User: I have a nanobody designed against a Flavobacterium plasmid stabilization system protein. How does it sit?

Target: MKNKKYVADTVKSDLREAAEWYNNAKKGLGLIFLRDINVNITYITENPLVYSIRYSNIRVAFSNKFPYGIHYEFILQENQVNIIAVYHTSRSPKL

Starting nanobody: QVQLQESGGGLVQPGGSLRLSCAASGTGARLYAMGWYRQAPGKERELVASISTSGSLKYAESVEGRFTISRDNVKNTLYLQMNSLKPEDTAMYYCRDRIFMSWGQGTQVTVSS

The predicted pose of the binder on its target:
């Protein structure tokens, strides 16, 4: 069964900003960062229940390569994954 | 994809109360960080109240103590309870999803004797 994925507009803009930061640190690192996040989002979509709930029915999947957590909700009755935030691990969620 | 529809506006006398509702619809619609905004004629749209995904609340100083924002995640409905209404609360009131960046069409609140 294939789950649907919805990625919030704020996530897309935050990822752009993070990728630009990494590129300023080292040419090409922004692309590596974005590829890692995409791999993790794909894994979440295929395996939405493997990560524990951290707050308000939101689960967080942490990247192994970058200090970022991917915040999402899995809506079982809709077979849907909502990706609502991607934050640096030192940052408290304000959601 | 997430659609928001406000209701509950109307004409009310000063000191009266109204309860605004904002129903979210669409496949997989869920309420996370949400806000109520208002725009009076000739003025900029301003934040009235917000609720974060974790449930933290924030109010404009002009409405604090009189308005209460709440969220029902079973019904996917956001509420604004407005008490002790004043003529300066007259405005079009809008619901906003602050995660998916969508707006409702608005509901008019008019406070007049």
């Amino acid at each position: 069964m294939k789950n649907k994925k919805y990625v919030a507009d704020t996530v897309k803009s935050d990822l752009r900003e993070a990728a630009e930061w990494y590129n300023n640190a080292k040419k090409g690192l922004g692309l590596i960062f974005l590829r890692d996040i995409n791999v993790n989002i794909t894994y979440i979509t295929e395996n939405p229940l493997v990560y524990s709930i951290r707050y308000s029915n939101i689960r967080v999947a942490f990247s192994n390569k970058f200090p970022y957590g991917i915040h999402y909700e899995f809506i079982l009755q809709e077979n849907q994954v909502n990706i609502i935030a991607v934050y640096h691990t030192s940052r408290s969620p304000k959601l | 994809q997430v659609q928001l529809q406000e209701s509950g506006g109307g004409l009310v006398q000063p000191g009266g109360s109204l309860r605004l509702s904002c129903a979210a619809s669409g496949t997989g619609a869920r309420l996370y960080a949400m806000g109520w905004y208002r725009q009076a004629p000739g003025k900029e749209r301003e934040l009235v109240a917000s609720i974060s995904t974790s449930g933290s609340l924030k109010y404009a100083e002009s409405v604090e103590g009189r308005f209460t924002i709440s969220r029902d995640n079973v019904k996917n409905t956001l509420y604004l309870q407005m008490n002790s209404l004043k003529p300066e609360d007259t405005a079009m009131y809008y619901c906003r999803d602050r995660i998916f960046m969508s707006w409702g069409q608005g509901t008019q609140v008019t406070v007049s004797s």

Expert: Every structure and binding outcome here is computed, and none is measured. Numbering runs sequentially along each chain, without an antibody scheme.

In CDR1, R30 forms a salt bridge with target E73, while Y32 lies against target I58 and I84 and hydrogen-bonds to E73 and N82. CDR2 residues S52, T53 and S54 meet the target loops bearing Y55 and L95. CDR3 residues I99, F100 and M101 run along target Y6, A8 and T10. Each variant is compared with the reference, the best design so far.

User: Might the G28E variant be expected to bind more poorly?

Expert: Yes, far poorer binding is expected. Binder G28 only grazes target I75, E78, Q80 and N82, and with glutamate there is no reliable binding mode. A negative charge near E78 may be unwelcome.

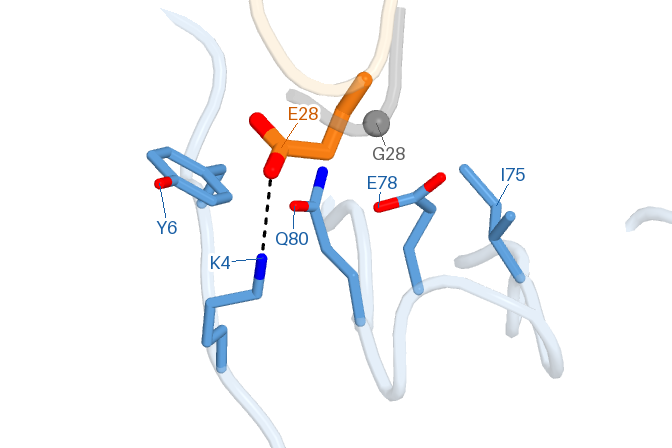
G28E near target Y6, I75, E78 and Q80, with the old residue gray, the new one orange and target residues blue. Each close-up shows one of several predicted models, with close polar atoms joined by dashes; the discussion ignores those that don't recur across predictions.

User: Is R30P worth pursuing?

Expert: No, it is predicted to bind far worse. The arginine pairs with target E73 and rests against I75, whereas the proline variant finds no convincing placement. Proline cannot make that salt bridge and may also distort CDR1.

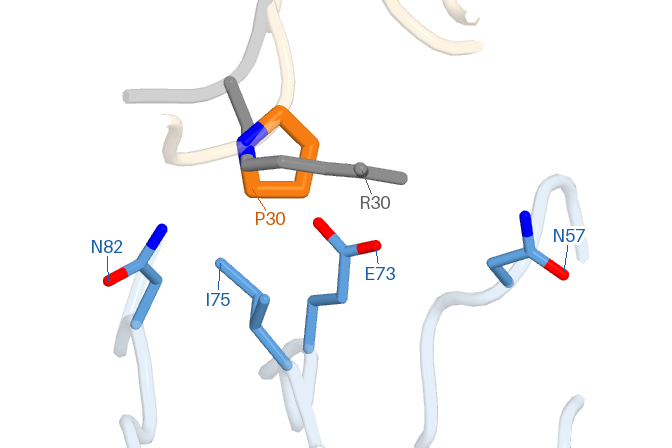
R30P laid onto the earlier pose, near target E73, I75 and N82.

User: How's binding affected by R98Y?

Expert: It isn't, really, in the prediction. Arginine and tyrosine both just brush target T10, so this CDR3 side chain probably contributes little. The reference keeps R98.

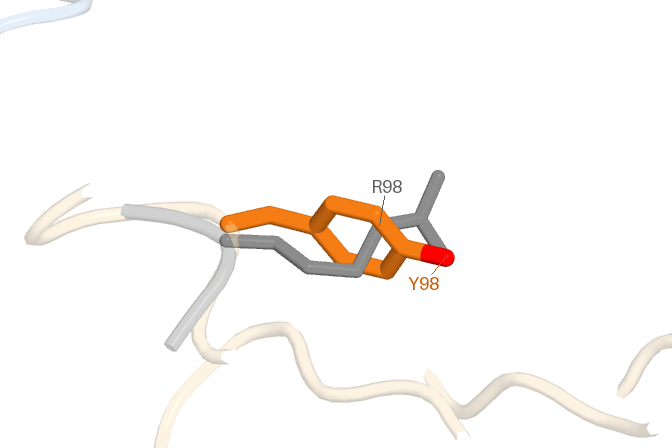
R98Y, with no target residue close enough to draw.

User: Might S54A be expected to weaken binding?

Expert: No, it should bind better, and it becomes the reference. Alanine keeps the serine's packing against target Y55 but loses its hydrogen bonds to the L95 backbone. The contacts don't explain the gain.

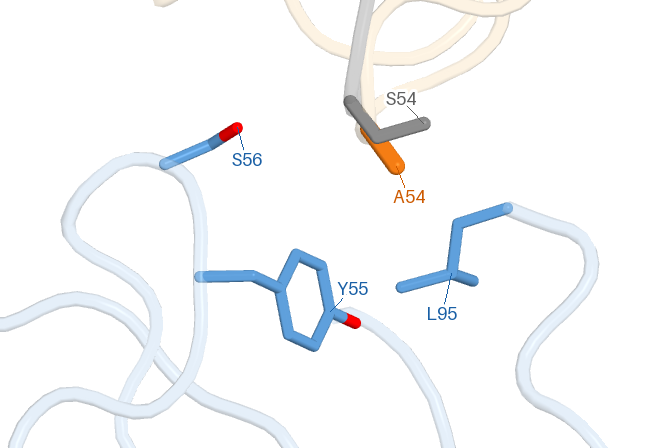
S54A beside target Y55, S56 and L95.

User: Is Y32K worth pursuing?

Expert: No, predicted binding is far worse, with no dependable pose. The tyrosine combines nonpolar contact at target I58 and I84 with hydrogen bonds to E73 and N82. Lysine could in principle pair with E73, but is probably a poor substitute for the ring.

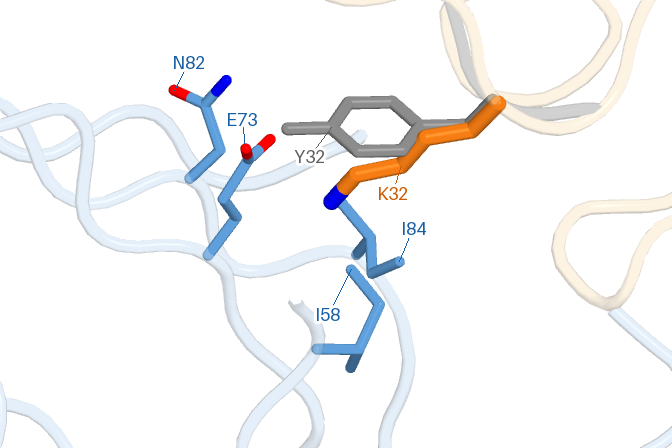
Y32K laid onto the earlier pose, among target I58, E73, N82 and I84.

User: What does I99T do to binding?

Expert: Little, as modelled, so the reference keeps I99. Threonine retains the contact with target I84 and the hydrogen bond to T10, and adds a backbone-to-backbone bond with T10. Binder M101 also gains contact with target D9, yet these additions bring no clear benefit.

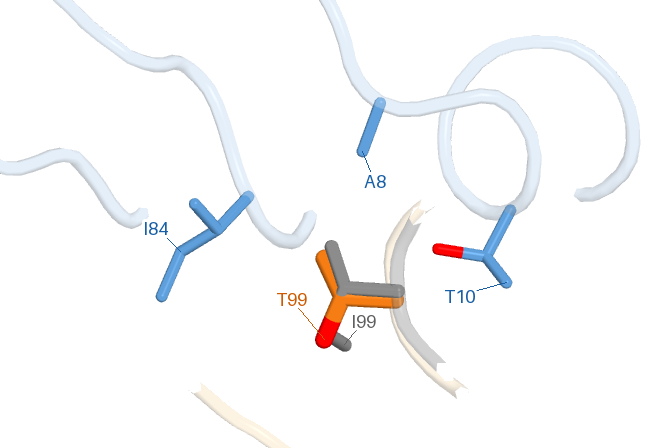
I99T beside target A8, T10 and I84.

User: Might R30W with I99F be expected to bind more poorly?

Expert: Yes, much more poorly, and the model cannot place it with confidence. Tryptophan removes the charge that pairs with target E73, while phenylalanine may crowd I84. Either edit could be responsible.

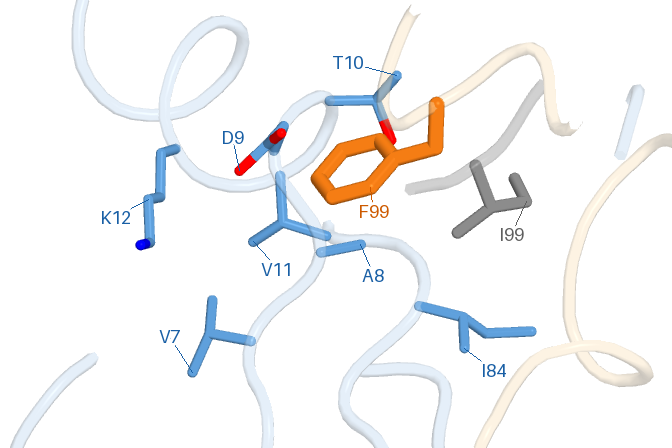
I99F laid onto the earlier pose, near target A8, T10 and I84.

User: Is F100V worth pursuing?

Expert: No, it should bind far worse. The reference's phenylalanine lies against target A8, and the valine variant has no reliable pose. A short, branched side chain may be unable to cover the same surface.

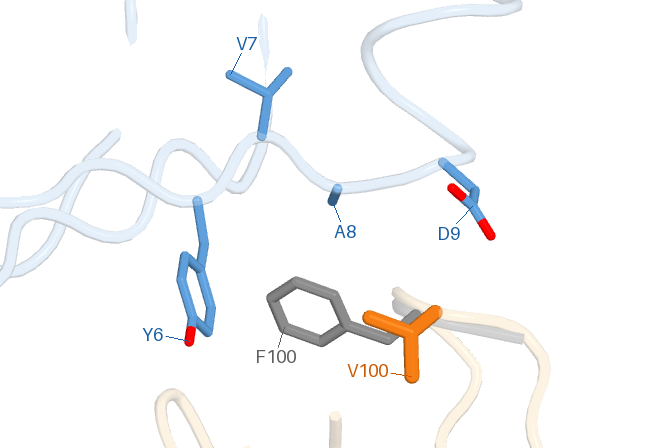
F100V laid onto the earlier pose, along target Y6, V7, A8 and D9.

User: How's binding affected by Y32W plus F100Y?

Expert: Very negatively, by prediction, with no credible arrangement. Tryptophan lacks the hydroxyl that Y32 offers target E73 and N82, while tyrosine adds one to the ring lying on A8. Keeping both positions aromatic isn't enough, though the two effects can't be separated.

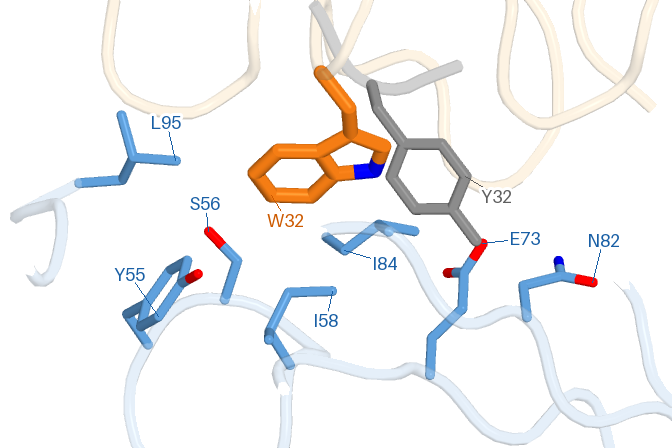
Y32W near target I58, E73, N82 and I84.

User: Might T27A with G28V be expected to bind more poorly?

Expert: No, binding should improve, and both edits enter the reference. Binder T27 only skims the target, whereas A27 packs against Y6 and makes a backbone hydrogen bond to Q80. V28 also meets Y6, in place of the glycine's backbone bond to N82. Binder R30 loses some packing with E73 but keeps the salt bridge. Nonpolar cover for the Y6 ring plausibly helps, though neither edit can take sole credit.

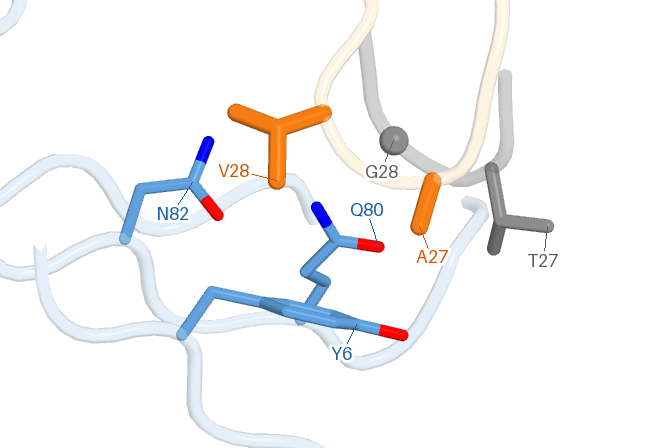
T27A and G28V near target Y6, Q80 and N82, with the old binder laid onto the new pose.

User: Is V28S worth pursuing?

Expert: No, it is predicted to bind worse. Serine makes only glancing contact with target Y6, Q80 and N82, which suggests that valine's nonpolar bulk against Y6 is useful.

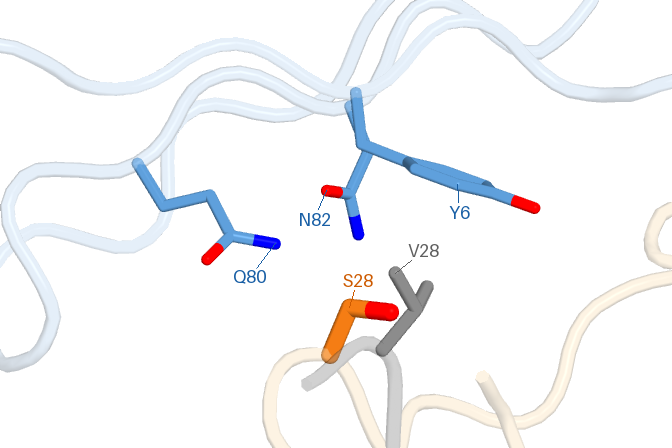
V28S beside target Y6, Q80 and N82.

User: How do V28E and Y32F together affect binding?

Expert: Predicted binding falls sharply, and no trustworthy pose remains. Glutamate replaces a nonpolar contact with target Y6, and phenylalanine removes the hydroxyl facing E73 and N82. Glutamate at 28 is already damaging in the starting design, so this doesn't establish the hydroxyl's worth.

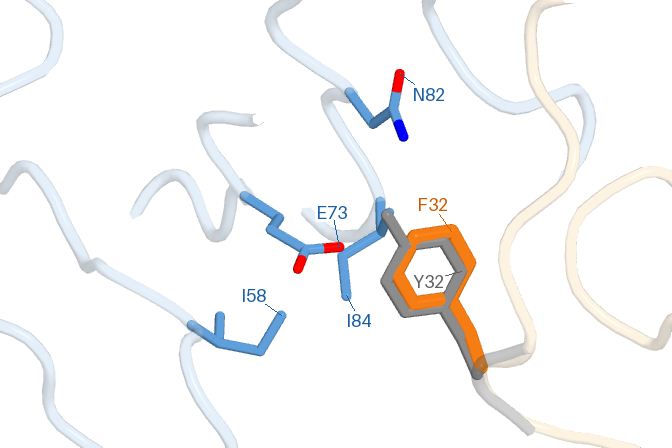
Y32F laid onto the earlier pose, among target I58, E73, N82 and I84.

User: Might F100E be expected to bind more poorly?

Expert: Yes, far more poorly. Glutamate touches and hydrogen-bonds to target Y6 instead of lying on A8, but its charge sits close to target D9, probably causing repulsion. Binder A27 also loses its contacts with Y6 and Q80, and I99 its contact with I84.

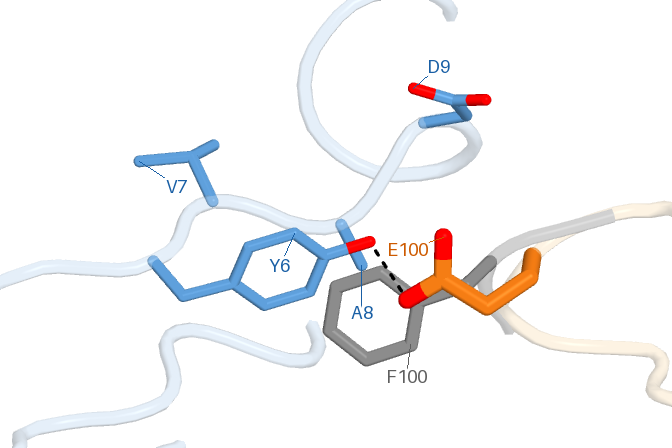
F100E along target Y6, V7, A8 and D9.

User: Is Y32W with T53R worth pursuing?

Expert: No, far worse binding is expected, with no settled placement. Binder T53 fits against target Y55 and I58, with backbone hydrogen bonds involving S56 and L95. Y32 also touches I58, so enlarging both may overcrowd that area, but neither edit is isolated.

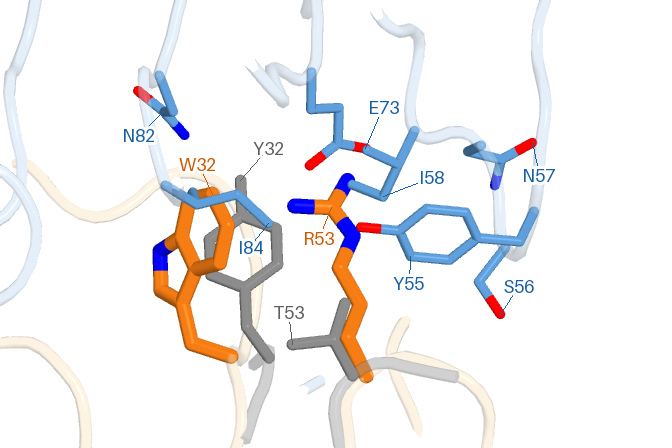
Y32W and T53R laid onto the earlier pose, near target Y55, I58, E73 and N82.

User: How's binding affected by R30S plus T53N?

Expert: Very negatively in the model, which gives no convincing pose. Serine gives up the salt bridge to target E73, and asparagine puts a polar amide where threonine meets Y55 and I58. Losing the arginine might suffice, so the effect of T53N remains open.

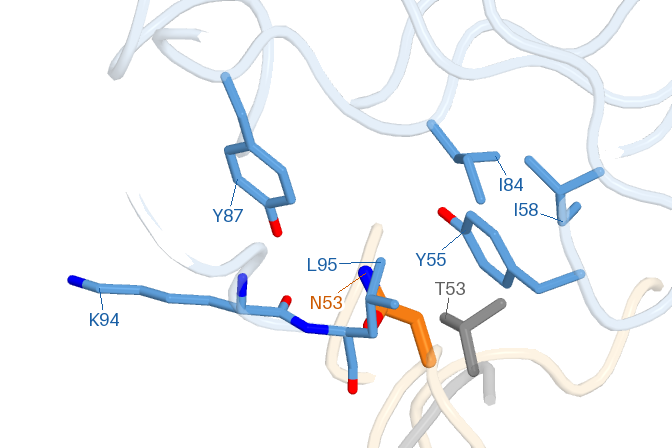
T53N laid onto the earlier pose, near target Y55, I58 and L95.

User: Might V28R be expected to weaken binding?

Expert: Yes, poorer binding is expected. Arginine still lies against target Y6, but binder A27 loses its backbone bond to Q80. The long side chain may nudge the loop in a way that compact valine doesn't.

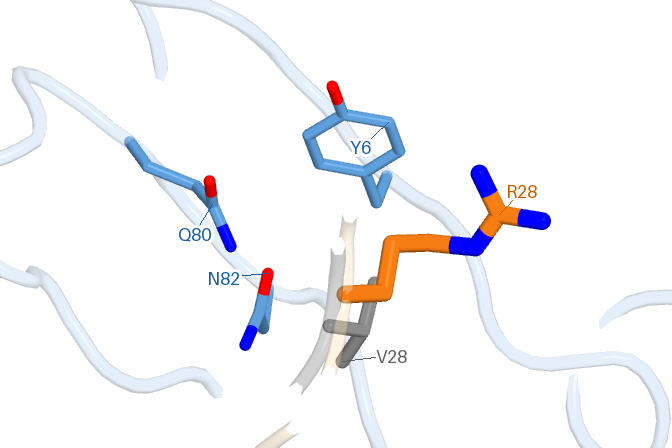
V28R beside target Y6, Q80 and N82.

User: Is I99R worth pursuing?

Expert: No, it should bind far worse, and it has no reliable pose. A long, charged side chain probably fits badly where isoleucine rests on target I84, and could disturb the backbone bond with T10.

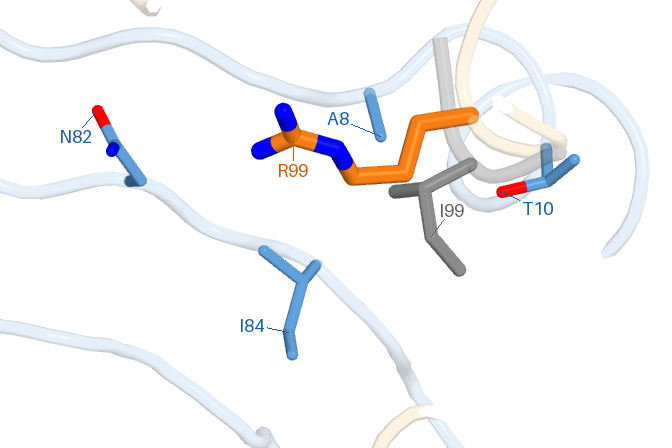
I99R laid onto the earlier pose, near target A8, T10, N82 and I84.

User: How's binding affected by I99T on the current reference?

Expert: Positively, in the prediction, so it is carried forward. Threonine again preserves isoleucine's contacts with target I84 and T10 and adds a backbone-to-backbone bond with T10. The same edit is neutral without A27 and V28, so its value may depend on CDR1, but the contacts don't show why.

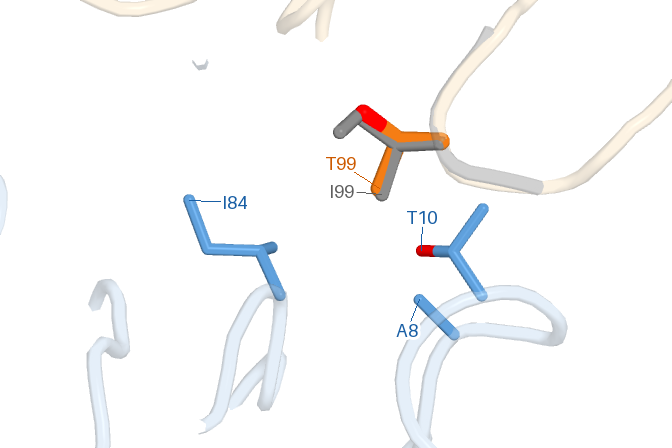
I99T near target A8, T10 and I84.

User: Which design comes out best?

Expert: The one carrying T27A, G28V, S54A and I99T. It is predicted to bind far better than the start, with moderate confidence in the modelled interface.

Final nanobody: QVQLQESGGGLVQPGGSLRLSCAASGAVARLYAMGWYRQAPGKERELVASISTAGSLKYAESVEGRFTISRDNVKNTLYLQMNSLKPEDTAMYYCRDRTFMSWGQGTQVTVSS

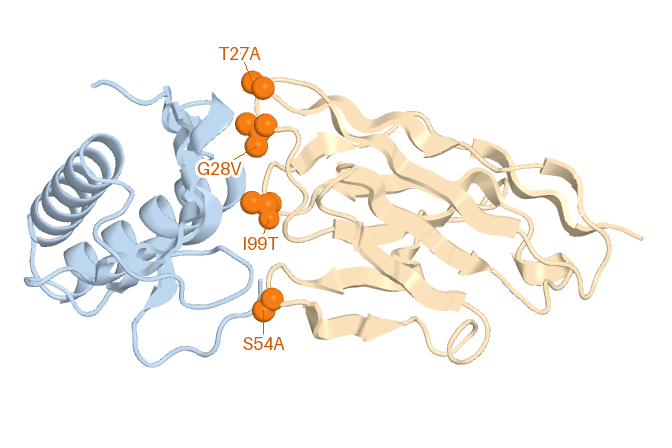
The final complex, with the target pale blue, the binder pale orange and side chains that differ from the start as orange spheres.

User: What does this target want from a binder?

Expert: The predictions favor keeping binder R30 paired with target E73, Y32 against I58 and I84 with hydrogen bonds to E73 and N82, and F100 on A8. Around these, they favor compact side chains: A27 and V28 against target Y6, A54 against Y55, and, with that CDR1, T99 against I84 with its backbone bonded to T10. T53 is sensible to keep, although its replacements appear only alongside other edits.

They disfavor glutamate at binder positions 28 and 100, serine or arginine in place of V28, arginine at 99, and valine at 100. Every variant that replaces R30 or Y32, alone or in combination, is predicted to bind far worse.